Researcher: The target is a halobacterial output domain-containing protein from Natrinema, possibly just one domain of it: MTRHDGTSTANSPGDGSDSEPYTARYDWDGTDLPSSSIVRTVAAVTGMEPADMRPLYDVVDAEAVDRLFTRTRGRARPERLSFRFEDCDVTVHGDGRVVVAV

The starting binder is a nanobody: EVQLVESGGGVVQPGRSLRLSCAASGFDVSYHILHWVRQAPGKGLEWIGNIEVDGTTNYNPSLKSLVTISRDDSTNTLYLQMNSLRAEDTAIYYCAREKFSGARRLGPGYWGKGTLVTVSS

Predicted complex (target, then binder):
């Protein structure tokens, strides 16, 4: 069962479970940077403004993450990179997706 | 305080274009999912479209060729451009911000008071 039209079954149903992730889609070959995209996506999910969030560099080397996905120079882009930020599980995908689960 | 104020409504002739504005305060439009929704007299709510945090726009298929959603981060304003207006486009137009429970989308959850558009000859 893989349908996710807002009524999907994910894990054992727990009251108040919000395990279904939110996915935003960016273009690492364009002008998007993973660092700003992470902040933008997490802000939307949490309802926080960036000024009220921890700096991203407290949890990852934001500049290194940006280089890893946007300046490949023939190197294979990583398939994914995961970490926790603002009580969210964040996954950055090589294909442009930023996936946030709580 | 999250606040959304729509403007630009009024009486417009069929076939004309109109741009609605939604001024946001208490939050930065570039960090949230924003929607346009309308309600014609005596009808239910009809979703027009949204702009995602990544800038992707999505539209109700029945309106896609007639509307464009955009956002101006410098003025903290969401826009709805409507073209080739018809009598059936007469409605109250609302902007709204998406609400989440955890990472689950709940749809529009913070609403403006709306702006009336009347398409009449």
């Amino acid at each position: 069962m893989t349908r996710h039209d807002g009524t999907s079954t994910a894990n054992s149903p727990g009251d108040g479970s919000d395990s279904e992730p939110y996915t935003a889609r960016y273009d690492w070959d364009g002008t998007d940077l993973p660092s700003s995209s992470i902040v933008r996506t997490v802000a939307a999910v949490t309802g926080m403004e960036p000024a009220d969030m921890r700096p991203l560099y407290d949890v990852v080397d934001a500049e290194a993450v940006d280089r890893l996905f946007t300046r490949t120079r023939g190197r294979a882009r990583p398939e994914r990179l995961s970490f926790r930020f603002e009580d969210c599980d964040v996954t950055v995908h090589g294909d442009g997706r930023v996936v946030v689960a709580v | 305080e999250v606040q959304l104020v729509e403007s630009g409504g009024g009486v417009v002739q069929p076939g004309r274009s109109l741009r609605l504005s939604c001024a946001a305060s208490g939050f930065d439009v570039s960090y949230h999912i924003l929607h346009w929704v309308r309600q014609a007299p005596g009808k239910g709510l009809e979703w027009i479209g949204n702009i995602e945090v990544d800038g992707t726009t999505n539209y109700n298929p029945s309106l896609k060729s007639l509307v464009t959603i955009s956002r101006d981060d410098s003025t903290n304003t969401l826009y709805l451009q409507m073209n080739s207006l018809r009598a059936e486009d007469t409605a109250i137009y609302y902007c709204a911000r998406e609400k989440f429970s955890g990472a689950r989308r709940l749809g529009p959850g913070y609403w403006g008071k709306g702006t009336l558009v009347t398409v009449s000859s």

Where do they meet?

Modeller: Numbering each chain sequentially, the site spans the target's strand at Y22 to R25, its helix at R40 to V45, and loop residues including D18, P21 and E49. All structures and outcomes here are computed predictions, untested by experiment.

Researcher: Do the binder substitutions D28S and S101H weaken or strengthen binding to the target?

Modeller: They are predicted to strengthen it. Binder position 28 keeps its backbone hydrogen bond to target E49 while shedding a negative charge, which may ease repulsion. Binder H101 grazes target D18, where serine had no steady contact, and the pose shifts. Either substitution could be responsible, and both enter the parent sequence, the best design so far.

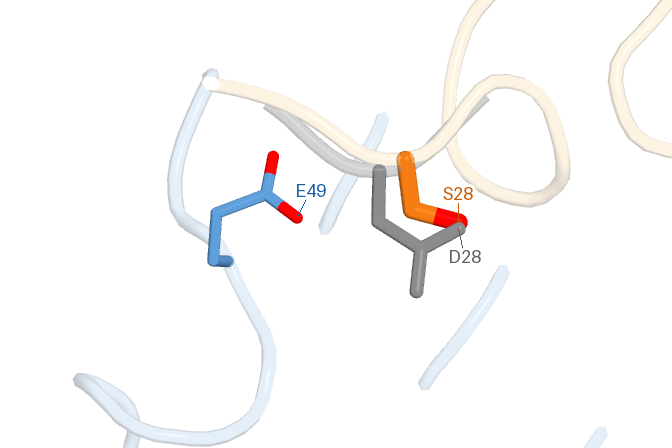
D28S beside target E49, with the old side chain gray, the new one orange and target residues blue. The close-ups each come from a single predicted structure, whose polar contacts are dashed; the description keeps to bonds found in a majority of the models.

Researcher: Do D54Q and A103F reduce binding?

Modeller: Yes, predicted binding falls. In the parent, D54 hydrogen-bonds to target R25's backbone, and A103 rests against target P21. Larger side chains may fit poorly, but the variant has no reliable pose to show this.

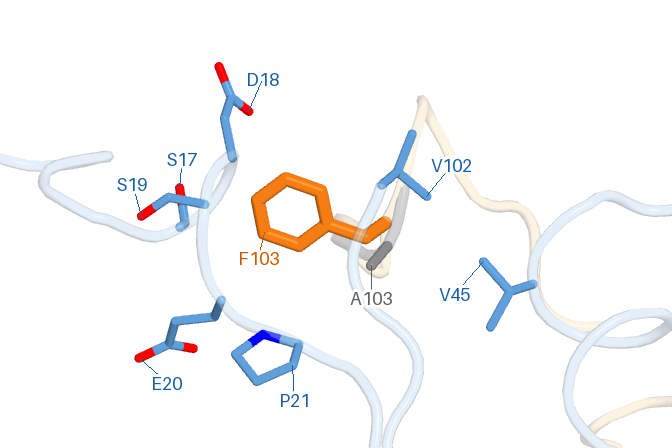
A103F overlaid on the parent pose, near target S17 to P21, V45 and V102.

Researcher: Do Y31Q, E52M and F100L weaken binding?

Modeller: Yes, greatly, by prediction. The parent's Y31 lies against target R40, A43 and P50, its E52 hydrogen-bonds to target Y22, and its F100 covers target Y22, A44 and V45. The variant cannot be placed confidently. Losing two aromatic rings plausibly removes much of that packing.

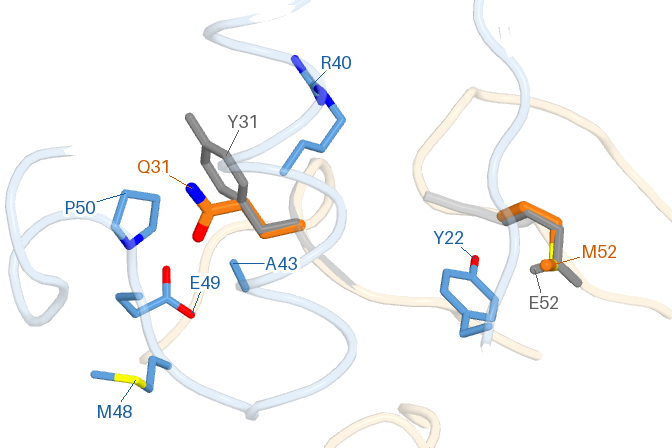
Y31Q and E52M overlaid on the parent pose, near target Y22, R40, A43 and P50.

Researcher: What is expected of F100Y with R104S, relative to the parent sequence?

Modeller: Binding is likely much impaired, and no dependable pose emerges. Tyrosine adds a hydroxyl where binder F100 meets a largely nonpolar patch, while serine may not reach target S17 as binder R104 does. Their effects cannot be separated.

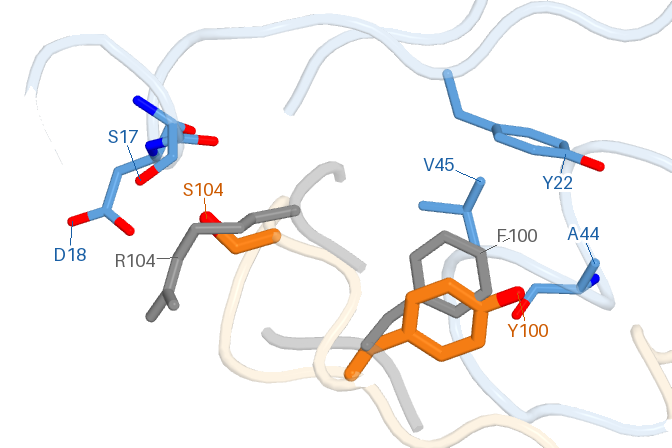
F100Y and R104S overlaid on the parent pose, with target S17, D18, Y22, A44 and V45.

Researcher: Do F100Y, H101Y and R104N weaken or strengthen binding?

Modeller: They sharply weaken modelled binding, leaving the pose uncertain. The same parent contacts are at stake, plus binder H101's light touch on target D18. F100Y is a suspect in both rounds, but both also remove binder R104.

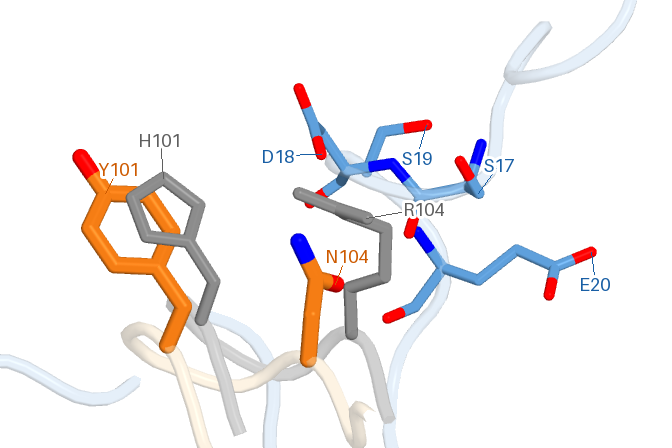
R104N and H101Y overlaid on the parent pose, beside target S17 to E20.

Researcher: Do D54N and Y59W reduce binding?

Modeller: No, they increase predicted binding, and both join the parent sequence. Binder N54 keeps the hydrogen bond to target R25's backbone and the packing against Y26, while binder position 59 has no steady contact either way. Binder E52 loses its hydrogen bond to target Y22, and V53 loosens against that ring. The contacts don't explain the gain.

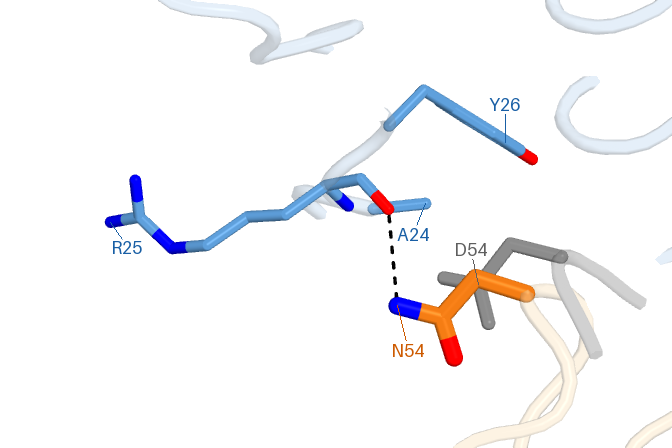
D54N beside target A24, R25 and Y26.

Researcher: Do G102R and A103R weaken binding?

Modeller: Yes, the predicted loss is large. Binder G102 skims target D18, V45 and V102, and binder A103 sits against target P21. Two long, charged side chains may overcrowd this space, though no trustworthy pose confirms it.

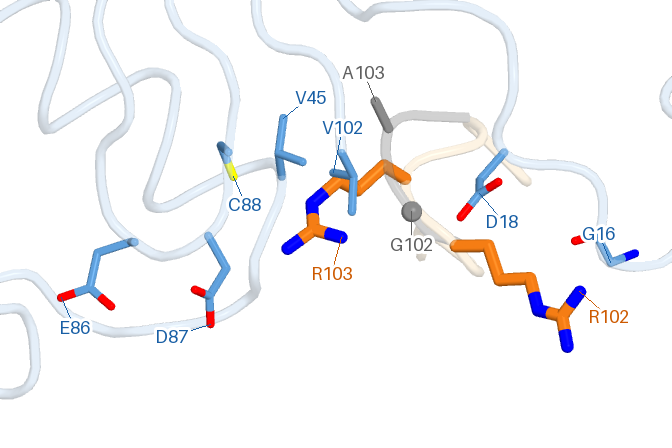
G102R and A103R overlaid on the parent pose, near target D18, V45, E86, D87 and V102.

Researcher: How should G26S with R105Y compare with the parent?

Modeller: Binding is expected to be far weaker, with no settled pose. Binder G26 only brushes target E49, whereas binder R105 lies against target Y22. Arginine can pair favorably with an aromatic face, and glycine permits unusual backbone shapes, so either loss might matter.

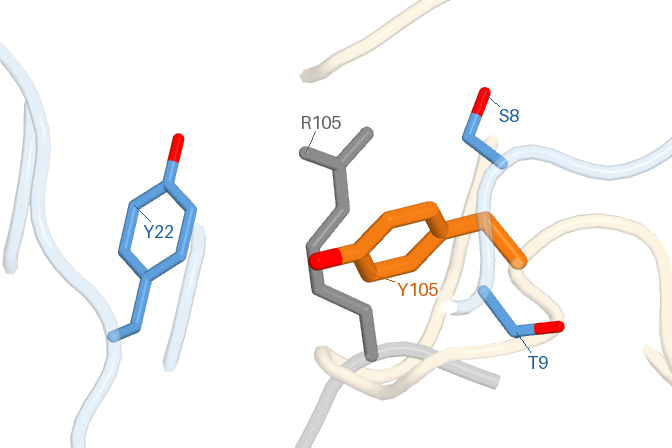
R105Y overlaid on the parent pose, with target S8, T9 and Y22.

Researcher: Do S30G and N54D weaken or strengthen binding?

Modeller: Neither; predicted binding is steady, and the parent stays. Binder position 30 hydrogen-bonds to target R40 through backbone, which glycine preserves. Binder D54 adds packing against target A24 and R25, binder E52 and V53 regain their contacts with target Y22, and binder D73 forms a salt bridge with target R40. The extra contacts bring no evident benefit.

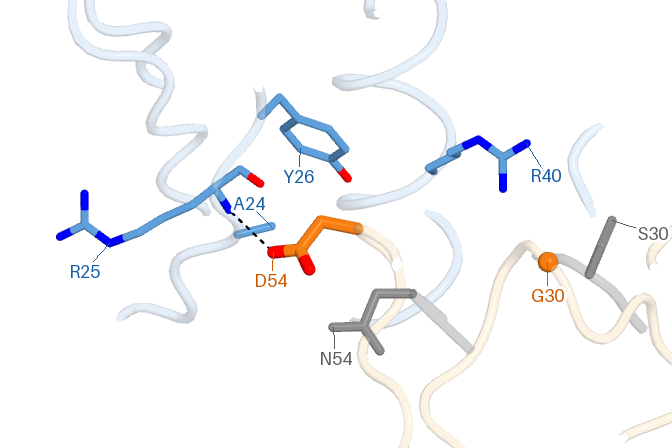
N54D and S30G with target A24, R25, Y26 and R40.

Researcher: Do S28G, V53D and F100R reduce binding?

Modeller: Yes, severely in the prediction, which offers no convincing pose. Glycine removes the binder hydroxyl that bonds to target E49. Binder V53 lightly contacts target residues including Y22, A24 and A44, and binder F100 covers the adjoining nonpolar patch. Burying charges there is probably costly.

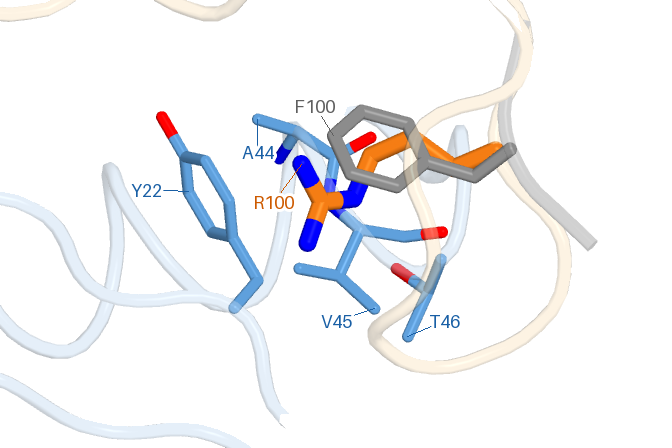
F100R overlaid on the parent pose, against target Y22, A44, V45 and T46.

Researcher: Do S30G, N54D and H101S weaken binding?

Modeller: No, modelled binding looks unaffected, and none is kept. The hydrogen bonds to target R40 and R25 persist. Binder S101 loses histidine's packing against target D18, while contacts with target Y22 and A101 are gained elsewhere, perhaps compensating.

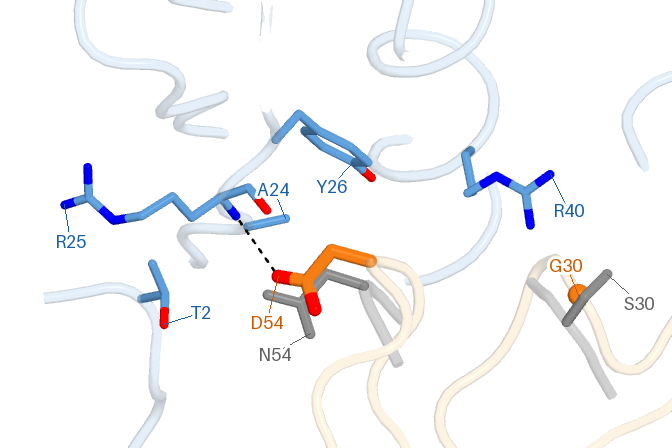
N54D and S30G with target T2, A24 to Y26 and R40.

Researcher: What is the expected outcome of I33V, N54D and H101S?

Modeller: Likely comparable to the parent, which is retained. The pose shifts, but the smaller binder V33 still meets target Y22, and binder D54 still bonds to target R25. Packing is lost at target S17 and D18 and gained at Y22, A24, R25 and A101.

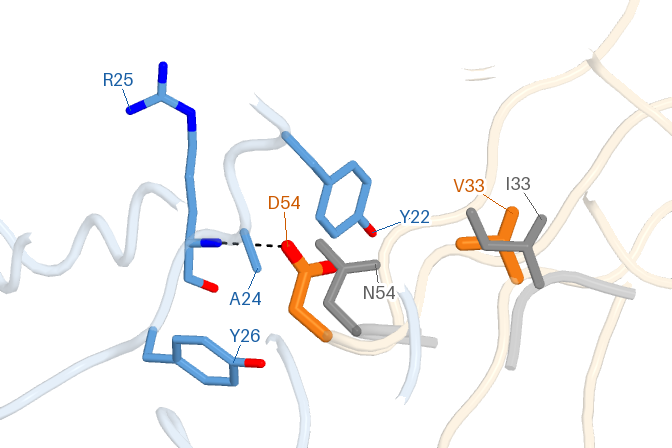
N54D and I33V with target Y22 and A24 to Y26.

Researcher: Do S30G and W59Y weaken or strengthen binding?

Modeller: Neither; computed binding holds, so the parent stands. Binder G30 keeps the backbone bond to target R40, and neither ring at binder position 59 steadily touches the target. Tryptophan seems dispensable here.

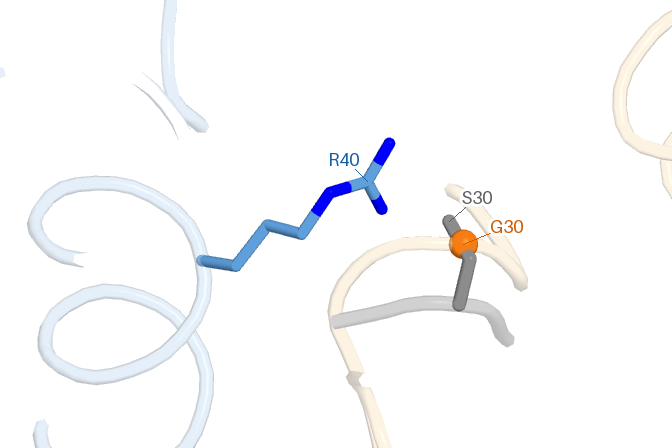
S30G beside target R40.

Researcher: Do H35Y, N54Y and G102Y reduce binding?

Modeller: Yes, predicted binding drops steeply, and the placement becomes unreliable. Binder H35 has no steady target contact, but N54 sits against target Y26, and G102 is close to target D18 and V102. Bulky rings could crowd either spot or disturb the nanobody's own loops.

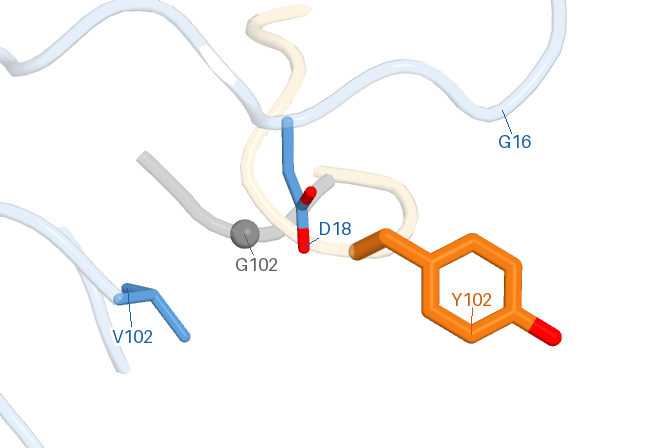
G102Y overlaid on the parent pose, near target G16, D18 and V102.

Researcher: Do I33V and N54D weaken binding?

Modeller: No, it looks unchanged in the prediction, and neither is carried forward. In a shifted pose, binder V33 only grazes target Y22, while binder E52 and V53 re-engage that ring, possibly offsetting the looser fit. Binder D54 keeps the bond to target R25.

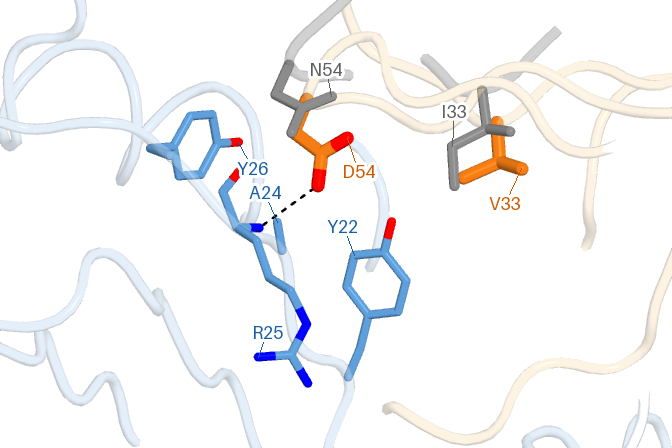
N54D and I33V beside target Y22, A24, R25 and Y26.

Researcher: What is expected of S30G, H101S and A103S relative to the parent?

Modeller: Binding is likely improved, and all three are kept. Binder S103 retains alanine's packing against target P21, adds packing against target A101 and V102, and hydrogen-bonds to the backbones of target E20 and V102. Its own backbone bonds to that of target D18. Binder S101 replaces histidine's packing against D18 with a hydrogen bond, binder R104 moves from target S17 to E20, and binder G30 still bonds to target R40. A small hydroxyl satisfying exposed backbone could explain the gain, though no round isolates A103S.

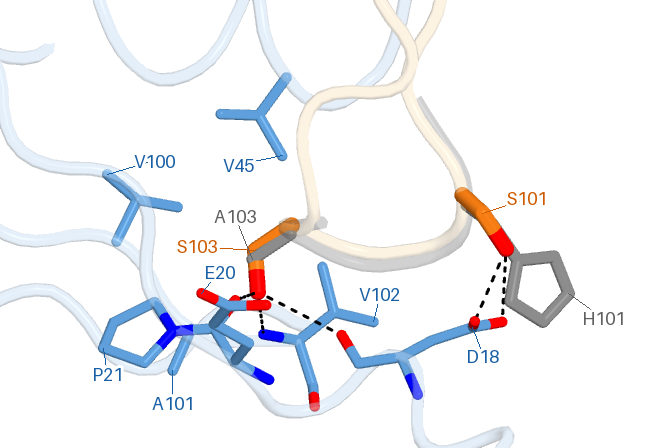
A103S and H101S among target D18, E20, P21, V45 and V100 to V102.

Researcher: Which design ranks highest overall?

Modeller: The one carrying D28S, S30G, D54N, Y59W and A103S, with position 101 back to serine: EVQLVESGGGVVQPGRSLRLSCAASGFSVGYHILHWVRQAPGKGLEWIGNIEVNGTTNWNPSLKSLVTISRDDSTNTLYLQMNSLRAEDTAIYYCAREKFSGSRRLGPGYWGKGTLVTVSS

Its predicted binding is far better than the starting design's, with moderate confidence in the interface.

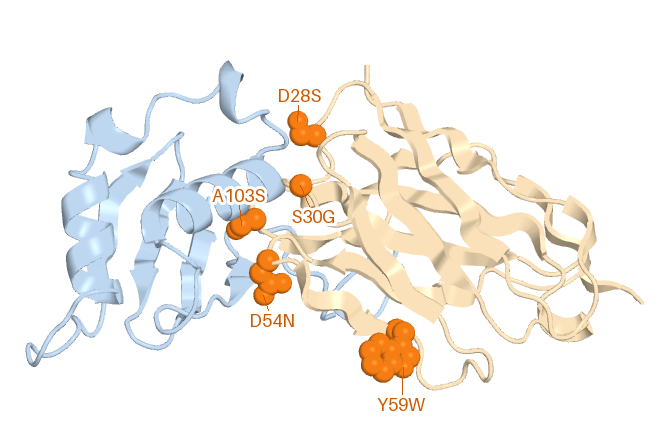
The final complex, with the target pale blue, the binder pale orange and side chains that differ from the start as orange spheres.

Researcher: What does this target want from a binder?

Modeller: The predictions favor keeping binder Y31 against the target helix, and binder F100 on target Y22, A44 and V45, with binder I33 and R105 also meeting Y22. They favor small polar residues near the target's acidic loops: binder S28 by E49, and binder S101 and S103 by D18, which also forms a salt bridge with binder R104. Binder position 54 accepts asparagine or aspartate for bonding to target R25's backbone, 33 tolerates valine, and 30 takes serine or glycine.

They disfavor bulk at binder positions 54, 102 and 103, and every variant replacing F100 fares far worse. Because the substitutions come in groups, these preferences for individual positions remain inferences.